Substitutions in a minibinder against a conserved protein from Alphaproteobacteria

The target is a conserved protein from Alphaproteobacteria.

Target sequence: MDGMTLNDFILQEPIWLRSWLFWLMFINTASILFAFTRQEAHWVLTAWLANLLFMPMLFAEFGYTRILGLSHIVFWTPLLVYLWRRRAGIELRSISGAYLWALFASNGLSLVIDYIDLARYLAGDGALT

Starting binder sequence: FRRMLKRQLRAMKEELQEMKEKLQELIDNAQTPEDRREVVDYAIMQVFLELQIHVYQVVLGEY

Predicted starting complex, target first:
Amino acid sequence: MDGMTLNDFILQEPIWLRSWLFWLMFINTASILFAFTRQEAHWVLTAWLANLLFMPMLFAEFGYTRILGLSHIVFWTPLLVYLWRRRAGIELRSISGAYLWALFASNGLSLVIDYIDLARYLAGDGALT
Amino acid sequence: FRRMLKRQLRAMKEELQEMKEKLQELIDNAQTPEDRREVVDYAIMQVFLELQIHVYQVVLGEY
């Protein structure tokens, strides 16, 4: 099934959605800059790498459907719980702390949408096209 | 499971080659700001695909 790839579908989306997805990719990938000096960022990177591994597998199995958000749900839900539990030690005044709060907000917003997508998928409205 | 990863890696490498060819075509034909935005978006997706390929290569031990 090599007619259209996940990237092909994403490139057909409106500019605002593509920009949001590029931001998510950027903010999560930037964790590598902090991962070796701050434990919270280490787990951000780990969860992101897991997402990068599993998203293409979901697409290969289910196509371009709302179930694709499951990768975020599986890996970002525990990540955000972990970050929330450690929030007292994440200082906004530091560069790494500001980064972690920006990531928490970005992944959190995406995760809300991912849960909505999962609910729609289970209700039989899974197609994104 | 290892066989599934290798199949997916091969498919992604083929996609990367197609993207490189399409990106060059978009660059050669870009005339408007909208055309240039499409070139940028396509280039970003190519970088992302390269990252995904690298992750699969590391997991498979195939750097």

All structures and binding outcomes described here are computed predictions, not measurements.

The first variant makes the substitutions D41→W and Y56→M in the parent sequence, meaning the best binder so far. D41 forms a salt bridge with target R18 and touches F22, while Y56 hydrogen-bonds to the backbone of target L53. Following these changes, predicted binding is reduced, so the parent stays. No reliable bound arrangement emerges, perhaps because neither new side chain can reproduce the polar interaction it replaces.

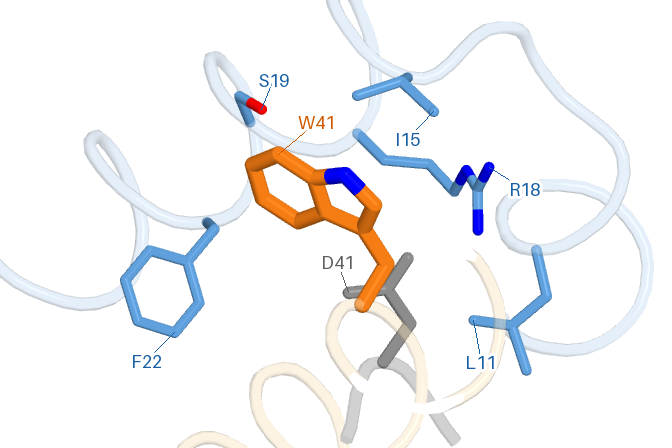
Binder D41→W near target R18 and F22, with the old side chain gray, the new one orange and target residues blue. These views use one predicted model apiece and draw its polar contacts as dashes; the text counts only contacts that most of the models share.

Y42→R and F48→M replace two aromatics on the binder's second helix, the first touching target L11 and the second target M25, W48 and L52. This variant is predicted to be a better binder and becomes the parent sequence. Both new residues keep those partners, and binder Q52 gains a hydrogen bond to the backbone of target L52. Flexible side chains may let the helix settle more comfortably.

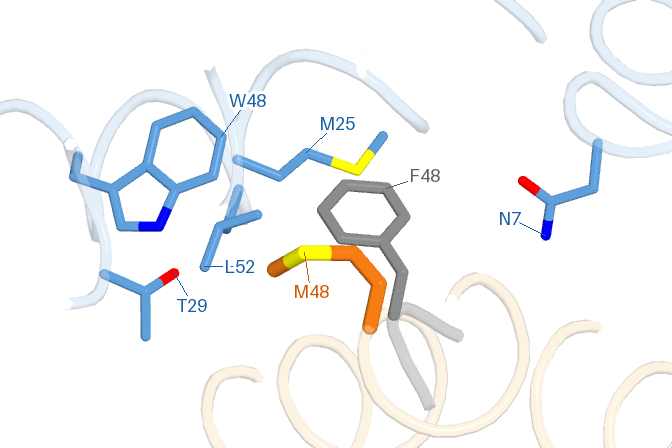
Binder F48→M near target M25, W48 and L52.

M45→F alters a residue nestled among target N7, I10, L11 and F22, while M48→F restores the ring beside target M25, W48 and L52. With these, the modelled complex seems more loosely bound, and both are dropped. The binder's placement is uncertain, though two rigid rings a helical turn apart may crowd this surface.

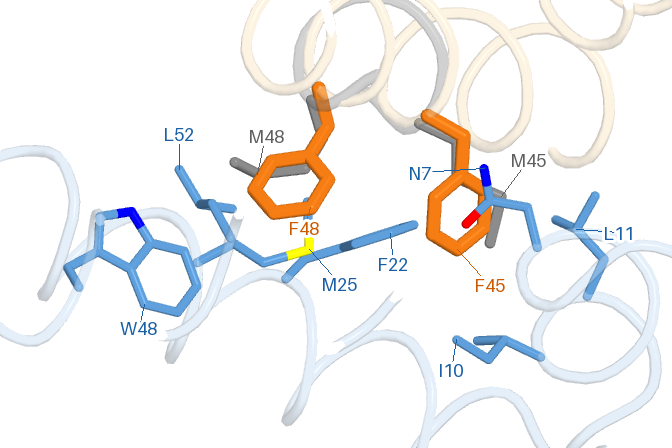
Binder M45→F and M48→F near target L11, F22, M25 and W48.

The next variant combines L5→A, E15→A and V59→I. L5 touches target M57, E15 hydrogen-bonds to target T5 and N7, and V59 grazes target L53. The prediction is a large regression from the parent sequence, with no dependable bound structure. Alanine cannot make glutamate's side-chain hydrogen bonds, a plausible cost, although the three effects cannot be separated.

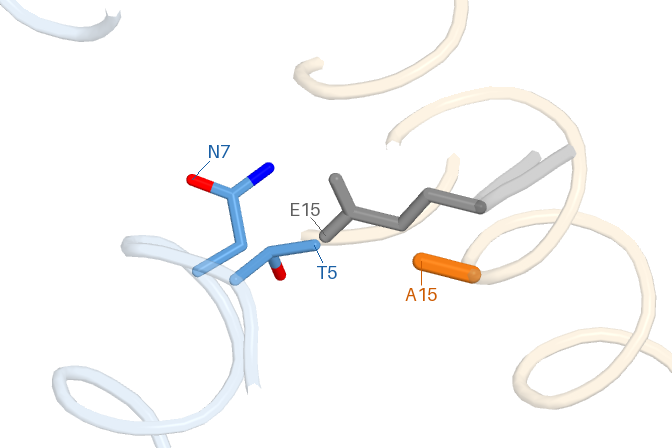
Binder E15→A near target T5 and N7.

E15→S shortens that same partner of target T5 and N7, and I44→L reshapes a contact with target F22. Following these substitutions, computed binding is reduced. S15 touches target T5 and hydrogen-bonds to D8, and L44 still meets target F22. Binder Q52 moves its hydrogen bond from target L52 to N7, and binder E38 gains a salt bridge to target R18. The new bonds apparently fail to repay those lost.

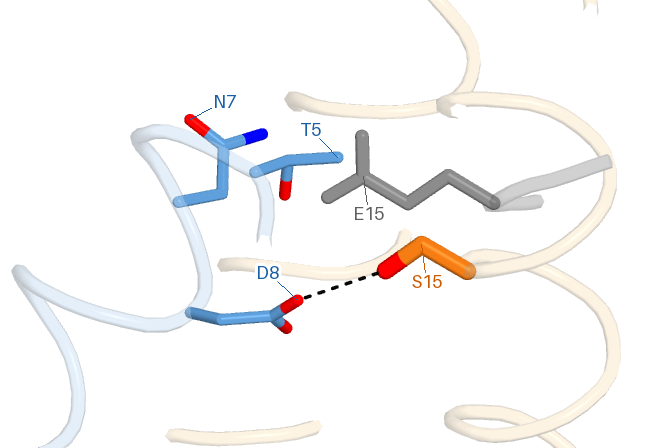
Binder E15→S near target T5, N7 and D8.

E15→L is paired with I44→L, again changing the residues facing target T5, N7 and F22. This variant is expected to be a far worse binder than the parent sequence, and it cannot be placed reliably. Since it differs from the preceding variant only at position 15, leucine seems to suit this polar site even less than serine does.

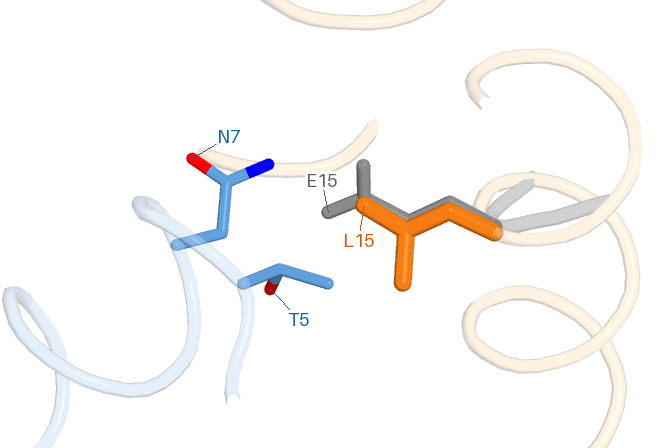
Binder E15→L, overlaid on the parent's pose, near target T5 and N7.

L5→F, V55→F and Y56→D come together. L5 meets target M57, V55 meets target L53, and Y56 lies against target L53 and P56 while bonding to the L53 backbone. With these changes, the predicted complex seems much more loosely bound. Its geometry is unresolved, but a short, charged aspartate is probably a poor substitute for tyrosine on this nonpolar patch.

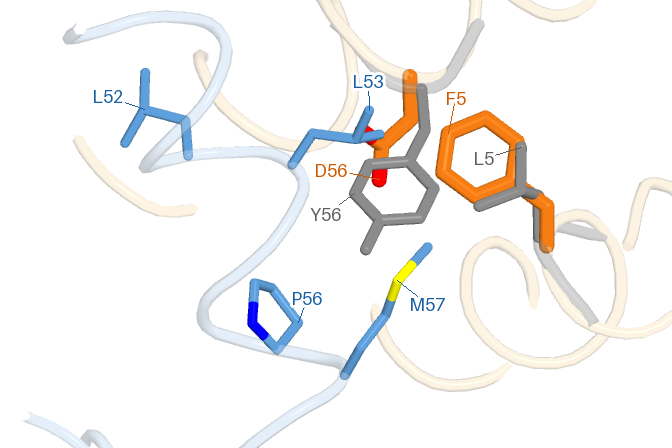
Binder Y56→D and L5→F, overlaid on the parent's pose, near target L53, P56 and M57.

M19→L changes a residue that only brushes target N7, and Q52→W changes one that touches target L52 and bonds to its backbone. The computed result is a large step back from the parent sequence. No trustworthy placement is found, possibly because tryptophan is too bulky to preserve glutamine's close approach to the backbone.

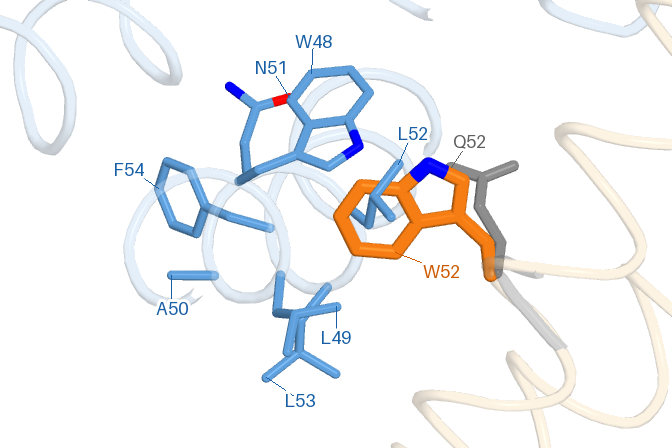
Binder Q52→W, overlaid on the parent's pose, near target L49, L52 and L53.

M12→L alters a contact with target P56, while D41→E lengthens the acid that pairs with target R18 and touches F22. Following these substitutions, predicted binding is enhanced, and both are carried forward. L12 still meets target P56, and E41 keeps both partners while also lying along target R18. Binder Q8 and Q52 gain contacts with target M57 and P56, respectively. Glutamate's extra reach may suit the salt bridge, though L12 could contribute too.

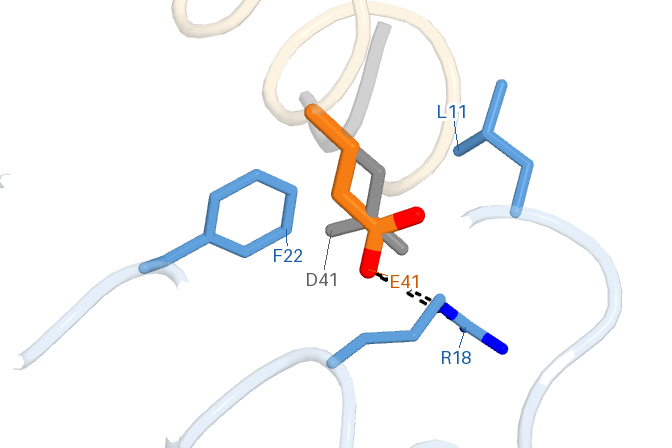
Binder D41→E near target L11, R18 and F22.

L5→F, I44→W and L51→F introduce three aromatics. In the parent, L5 skims target L53 and M57, I44 touches target F22, and L51 touches target L52. This variant is modelled as a better binder and becomes the parent sequence. F5 rests on target M57, W44 spreads across target F22, M25 and F26, and F51 reaches target I32, L49 and L52. The larger rings probably bury hydrophobic surface that the smaller side chains leave exposed.

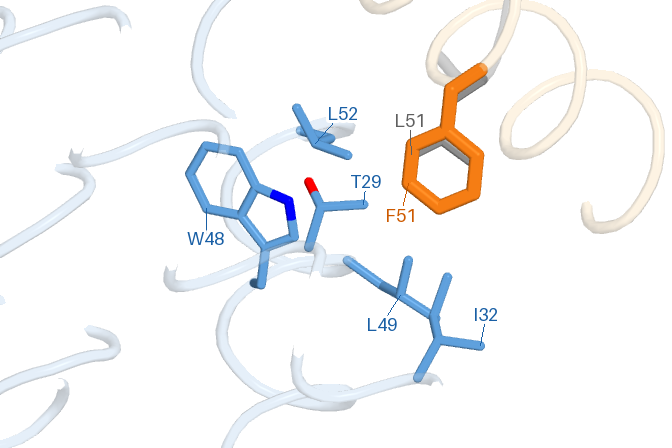
Binder L51→F near target I32, L49 and L52.

E41→L replaces the salt-bridge partner of target R18, and Y56→F removes the hydroxyl from the residue bonded to the target L53 backbone. With these, the modelled complex seems far more loosely bound, and the parent stays. L41 still touches target F22, and F56 still covers target L53 and P56, but both polar links disappear. Nonpolar contact alone appears insufficient, even though binder E38 now pairs with target R18.

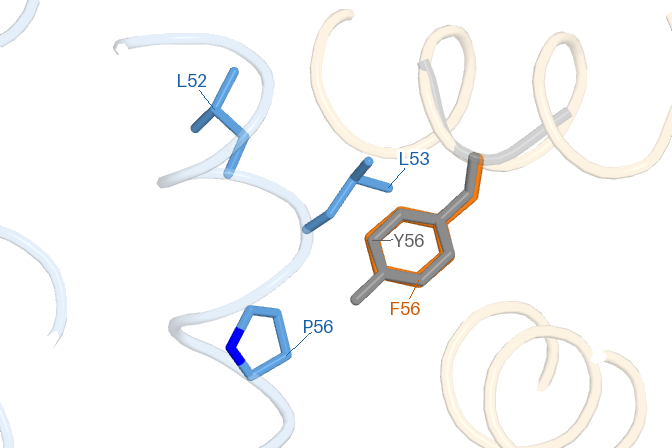
Binder Y56→F near target L52, L53 and P56.

E15→H changes the residue bonded to target T5 and N7, and R42→L changes a neighbor of target L11. The prediction is a regression from the parent sequence. H15 touches target T5 but makes neither hydrogen bond, and L42 scarcely reaches target L11. Either loss could account for the result.

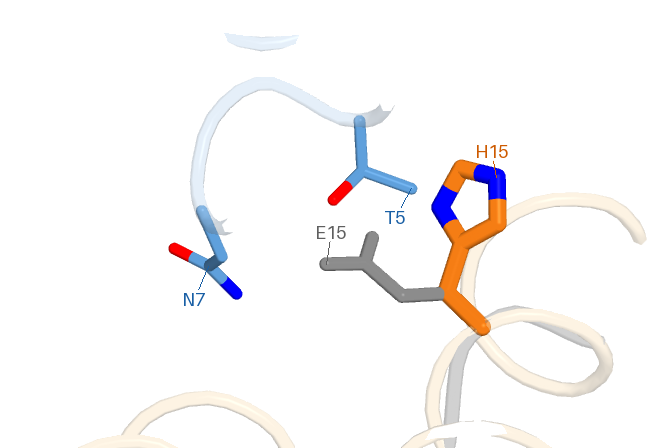
Binder E15→H near target T5 and N7.

E41→N and R42→A shorten adjacent residues, the first engaging target R18 and F22 and the second target L11. Following these substitutions, computed binding is sharply reduced. N41 makes only glancing contacts, A42 makes no lasting ones, and binder W44 loses target M25. This stretch of helix seems to lack the charge and reach it needs to hold the target.

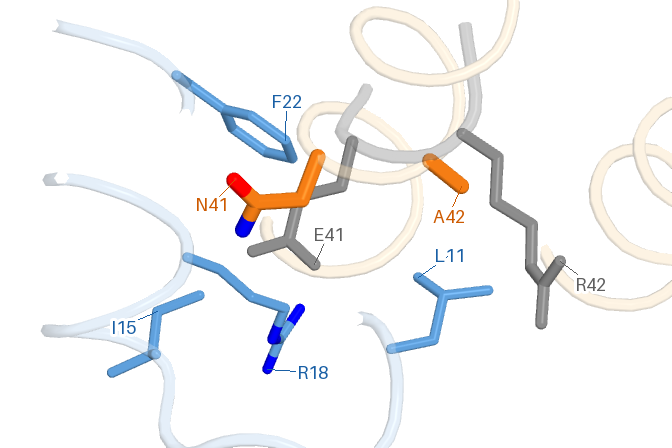
Binder E41→N and R42→A near target L11, R18 and F22.

M19→L and M45→Q replace two methionines, the first now touching target N7 and the second target N7, I10, L11 and F22. This variant is predicted to be a much worse binder than the parent sequence. L19 has no stable contact, and Q45 keeps target N7 and L11 but loses I10 and F22. A polar amide probably fills this largely hydrophobic site poorly, although its effect is not isolated.

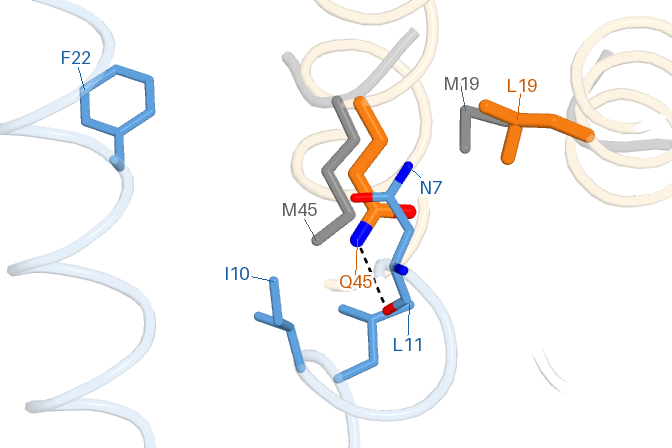
Binder M45→Q and M19→L near target N7, I10, L11 and F22.

E41→Q neutralizes the partner of target R18, and W44→V shrinks the residue covering target F22, M25 and F26. With these changes, the computed complex seems far more loosely bound. Q41 hydrogen-bonds to target R18 without forming a salt bridge, while V44 no longer holds any target residue. Losing charge pairing and aromatic coverage together likely explains the size of the drop.

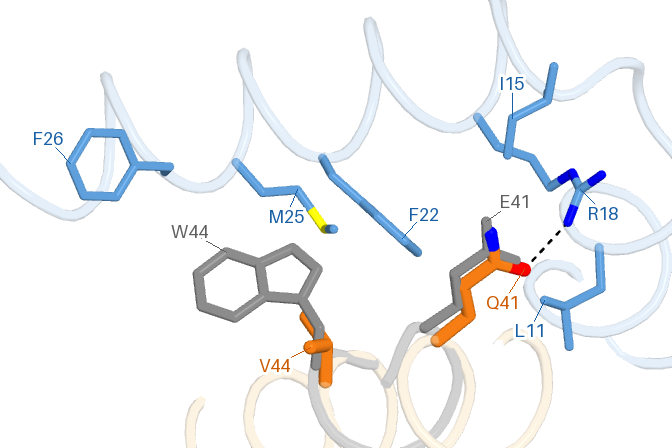
Binder E41→Q and W44→V near target R18, F22, M25 and F26.

L12→H and E18→R alter two residues of the binder's first helix, neither consistently touching the target in the current parent. The prediction is an improvement on the parent sequence, and both are kept. H12 rests against target P56, while the binder's new R18 brushes target G3 and T5. Histidine's ring may stack well on proline, but binder Y56 loses that proline and binder M19 loses target N7, so the contacts do not clearly explain the gain.

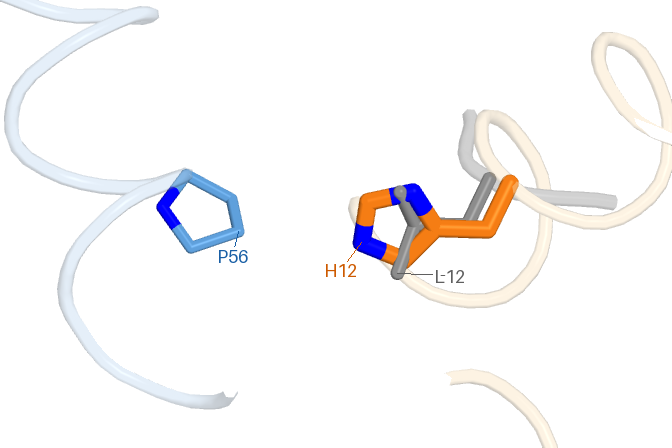
Binder L12→H near target P56.

A11→H changes a residue with no regular target contact, and E41→F replaces the acid beside target R18 and F22. Following these substitutions, predicted binding is reduced, so neither is kept. H11 grazes target M1, and F41 lies against target I15, R18, S19 and F22. This broader contact apparently does not make up for the missing salt bridge.

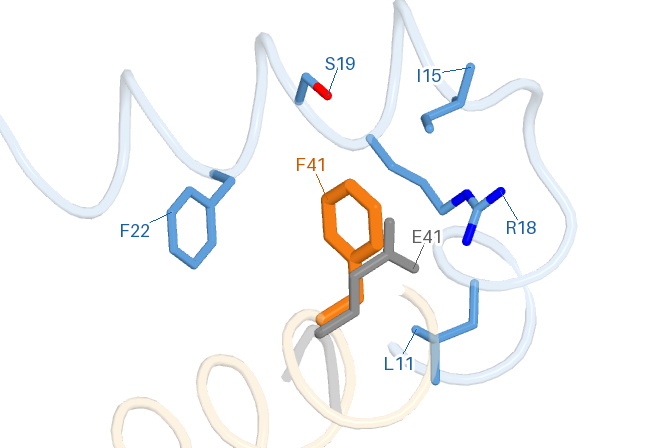
Binder E41→F near target I15, R18, S19 and F22.

Q8→D alters a contact with target P56, and F51→Y adds a hydroxyl to the ring now among target T29, I32, L49 and L52. This variant is expected to be a worse binder than the parent sequence. Y51 keeps the same neighbors, D8 only skims target P56 and M57, and binder V59 loses target L53. Placing a charge or a hydroxyl against mostly nonpolar surface may be the cost.

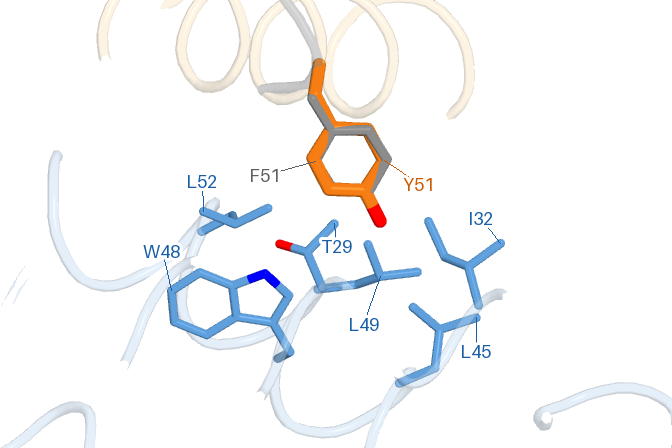
Binder F51→Y near target T29, I32, L49 and L52.

Q8→M changes the same neighbor of target P56, and A30→P changes a binder loop residue with no persistent target contact. With these, the modelled complex seems more loosely bound, and the parent stays. M8 touches target P56 and M57, while P30 remains off the interface. The contacts do not explain the decline, though proline might strain the loop between the helices.

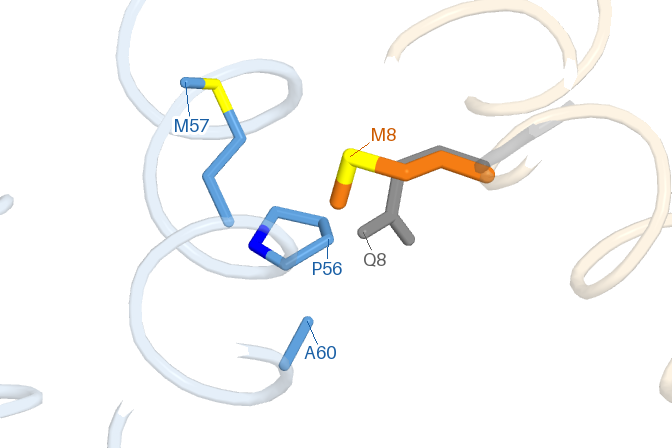
Binder Q8→M near target P56, M57 and A60.

The best design overall carries L5→F, M12→H (by way of leucine), E18→R, D41→E, Y42→R, I44→W, F48→M and L51→F. It is predicted to bind far better than the starting sequence, and its interface is modelled with confidence.

Final binder sequence: FRRMFKRQLRAHKEELQRMKEKLQELIDNAQTPEDRREVVERAWMQVMLEFQIHVYQVVLGEY

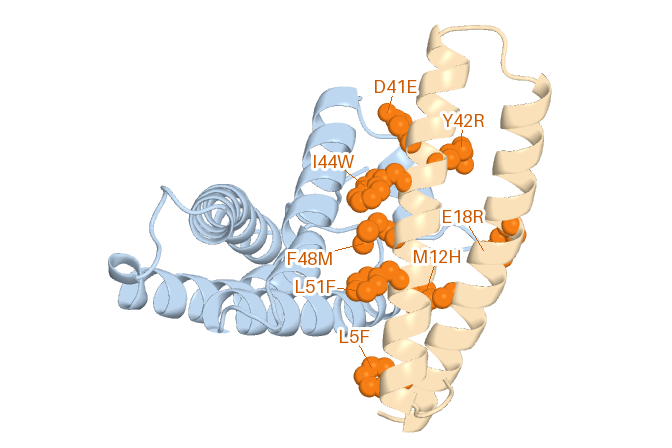
The final complex, with the target pale blue, the binder pale orange and side chains that differ from the start shown as orange spheres.

The predictions favor a binder whose second helix covers the target's hydrophobic face with side chains matched to each site. That means tryptophan at 44 over target F22, M25 and F26, phenylalanine at 51 among target T29, I32, L49 and L52, and flexible methionines at 45 and 48 between them. Around this core, binder R42 reaches target L11, binder F5, V55 and V59 gather at target L53, and binder Q8 and H12 meet target P56.

They also favor keeping specific polar links: glutamate at 15 for target T5 and N7, an acid at 41 for target R18, and glutamine at 52 and tyrosine at 56 for the backbone of target L52 and L53. Variants that replace these with other kinds of side chain are all predicted to bind less well, even when nonpolar contact survives or grows. Other changes to avoid are a ring or an amide at 45, small residues at 42 or 44, and added polarity at 51. Because every variant combines substitutions, these preferences are inferences, best supported at positions 15, 41 and 56, where several different replacements point the same way.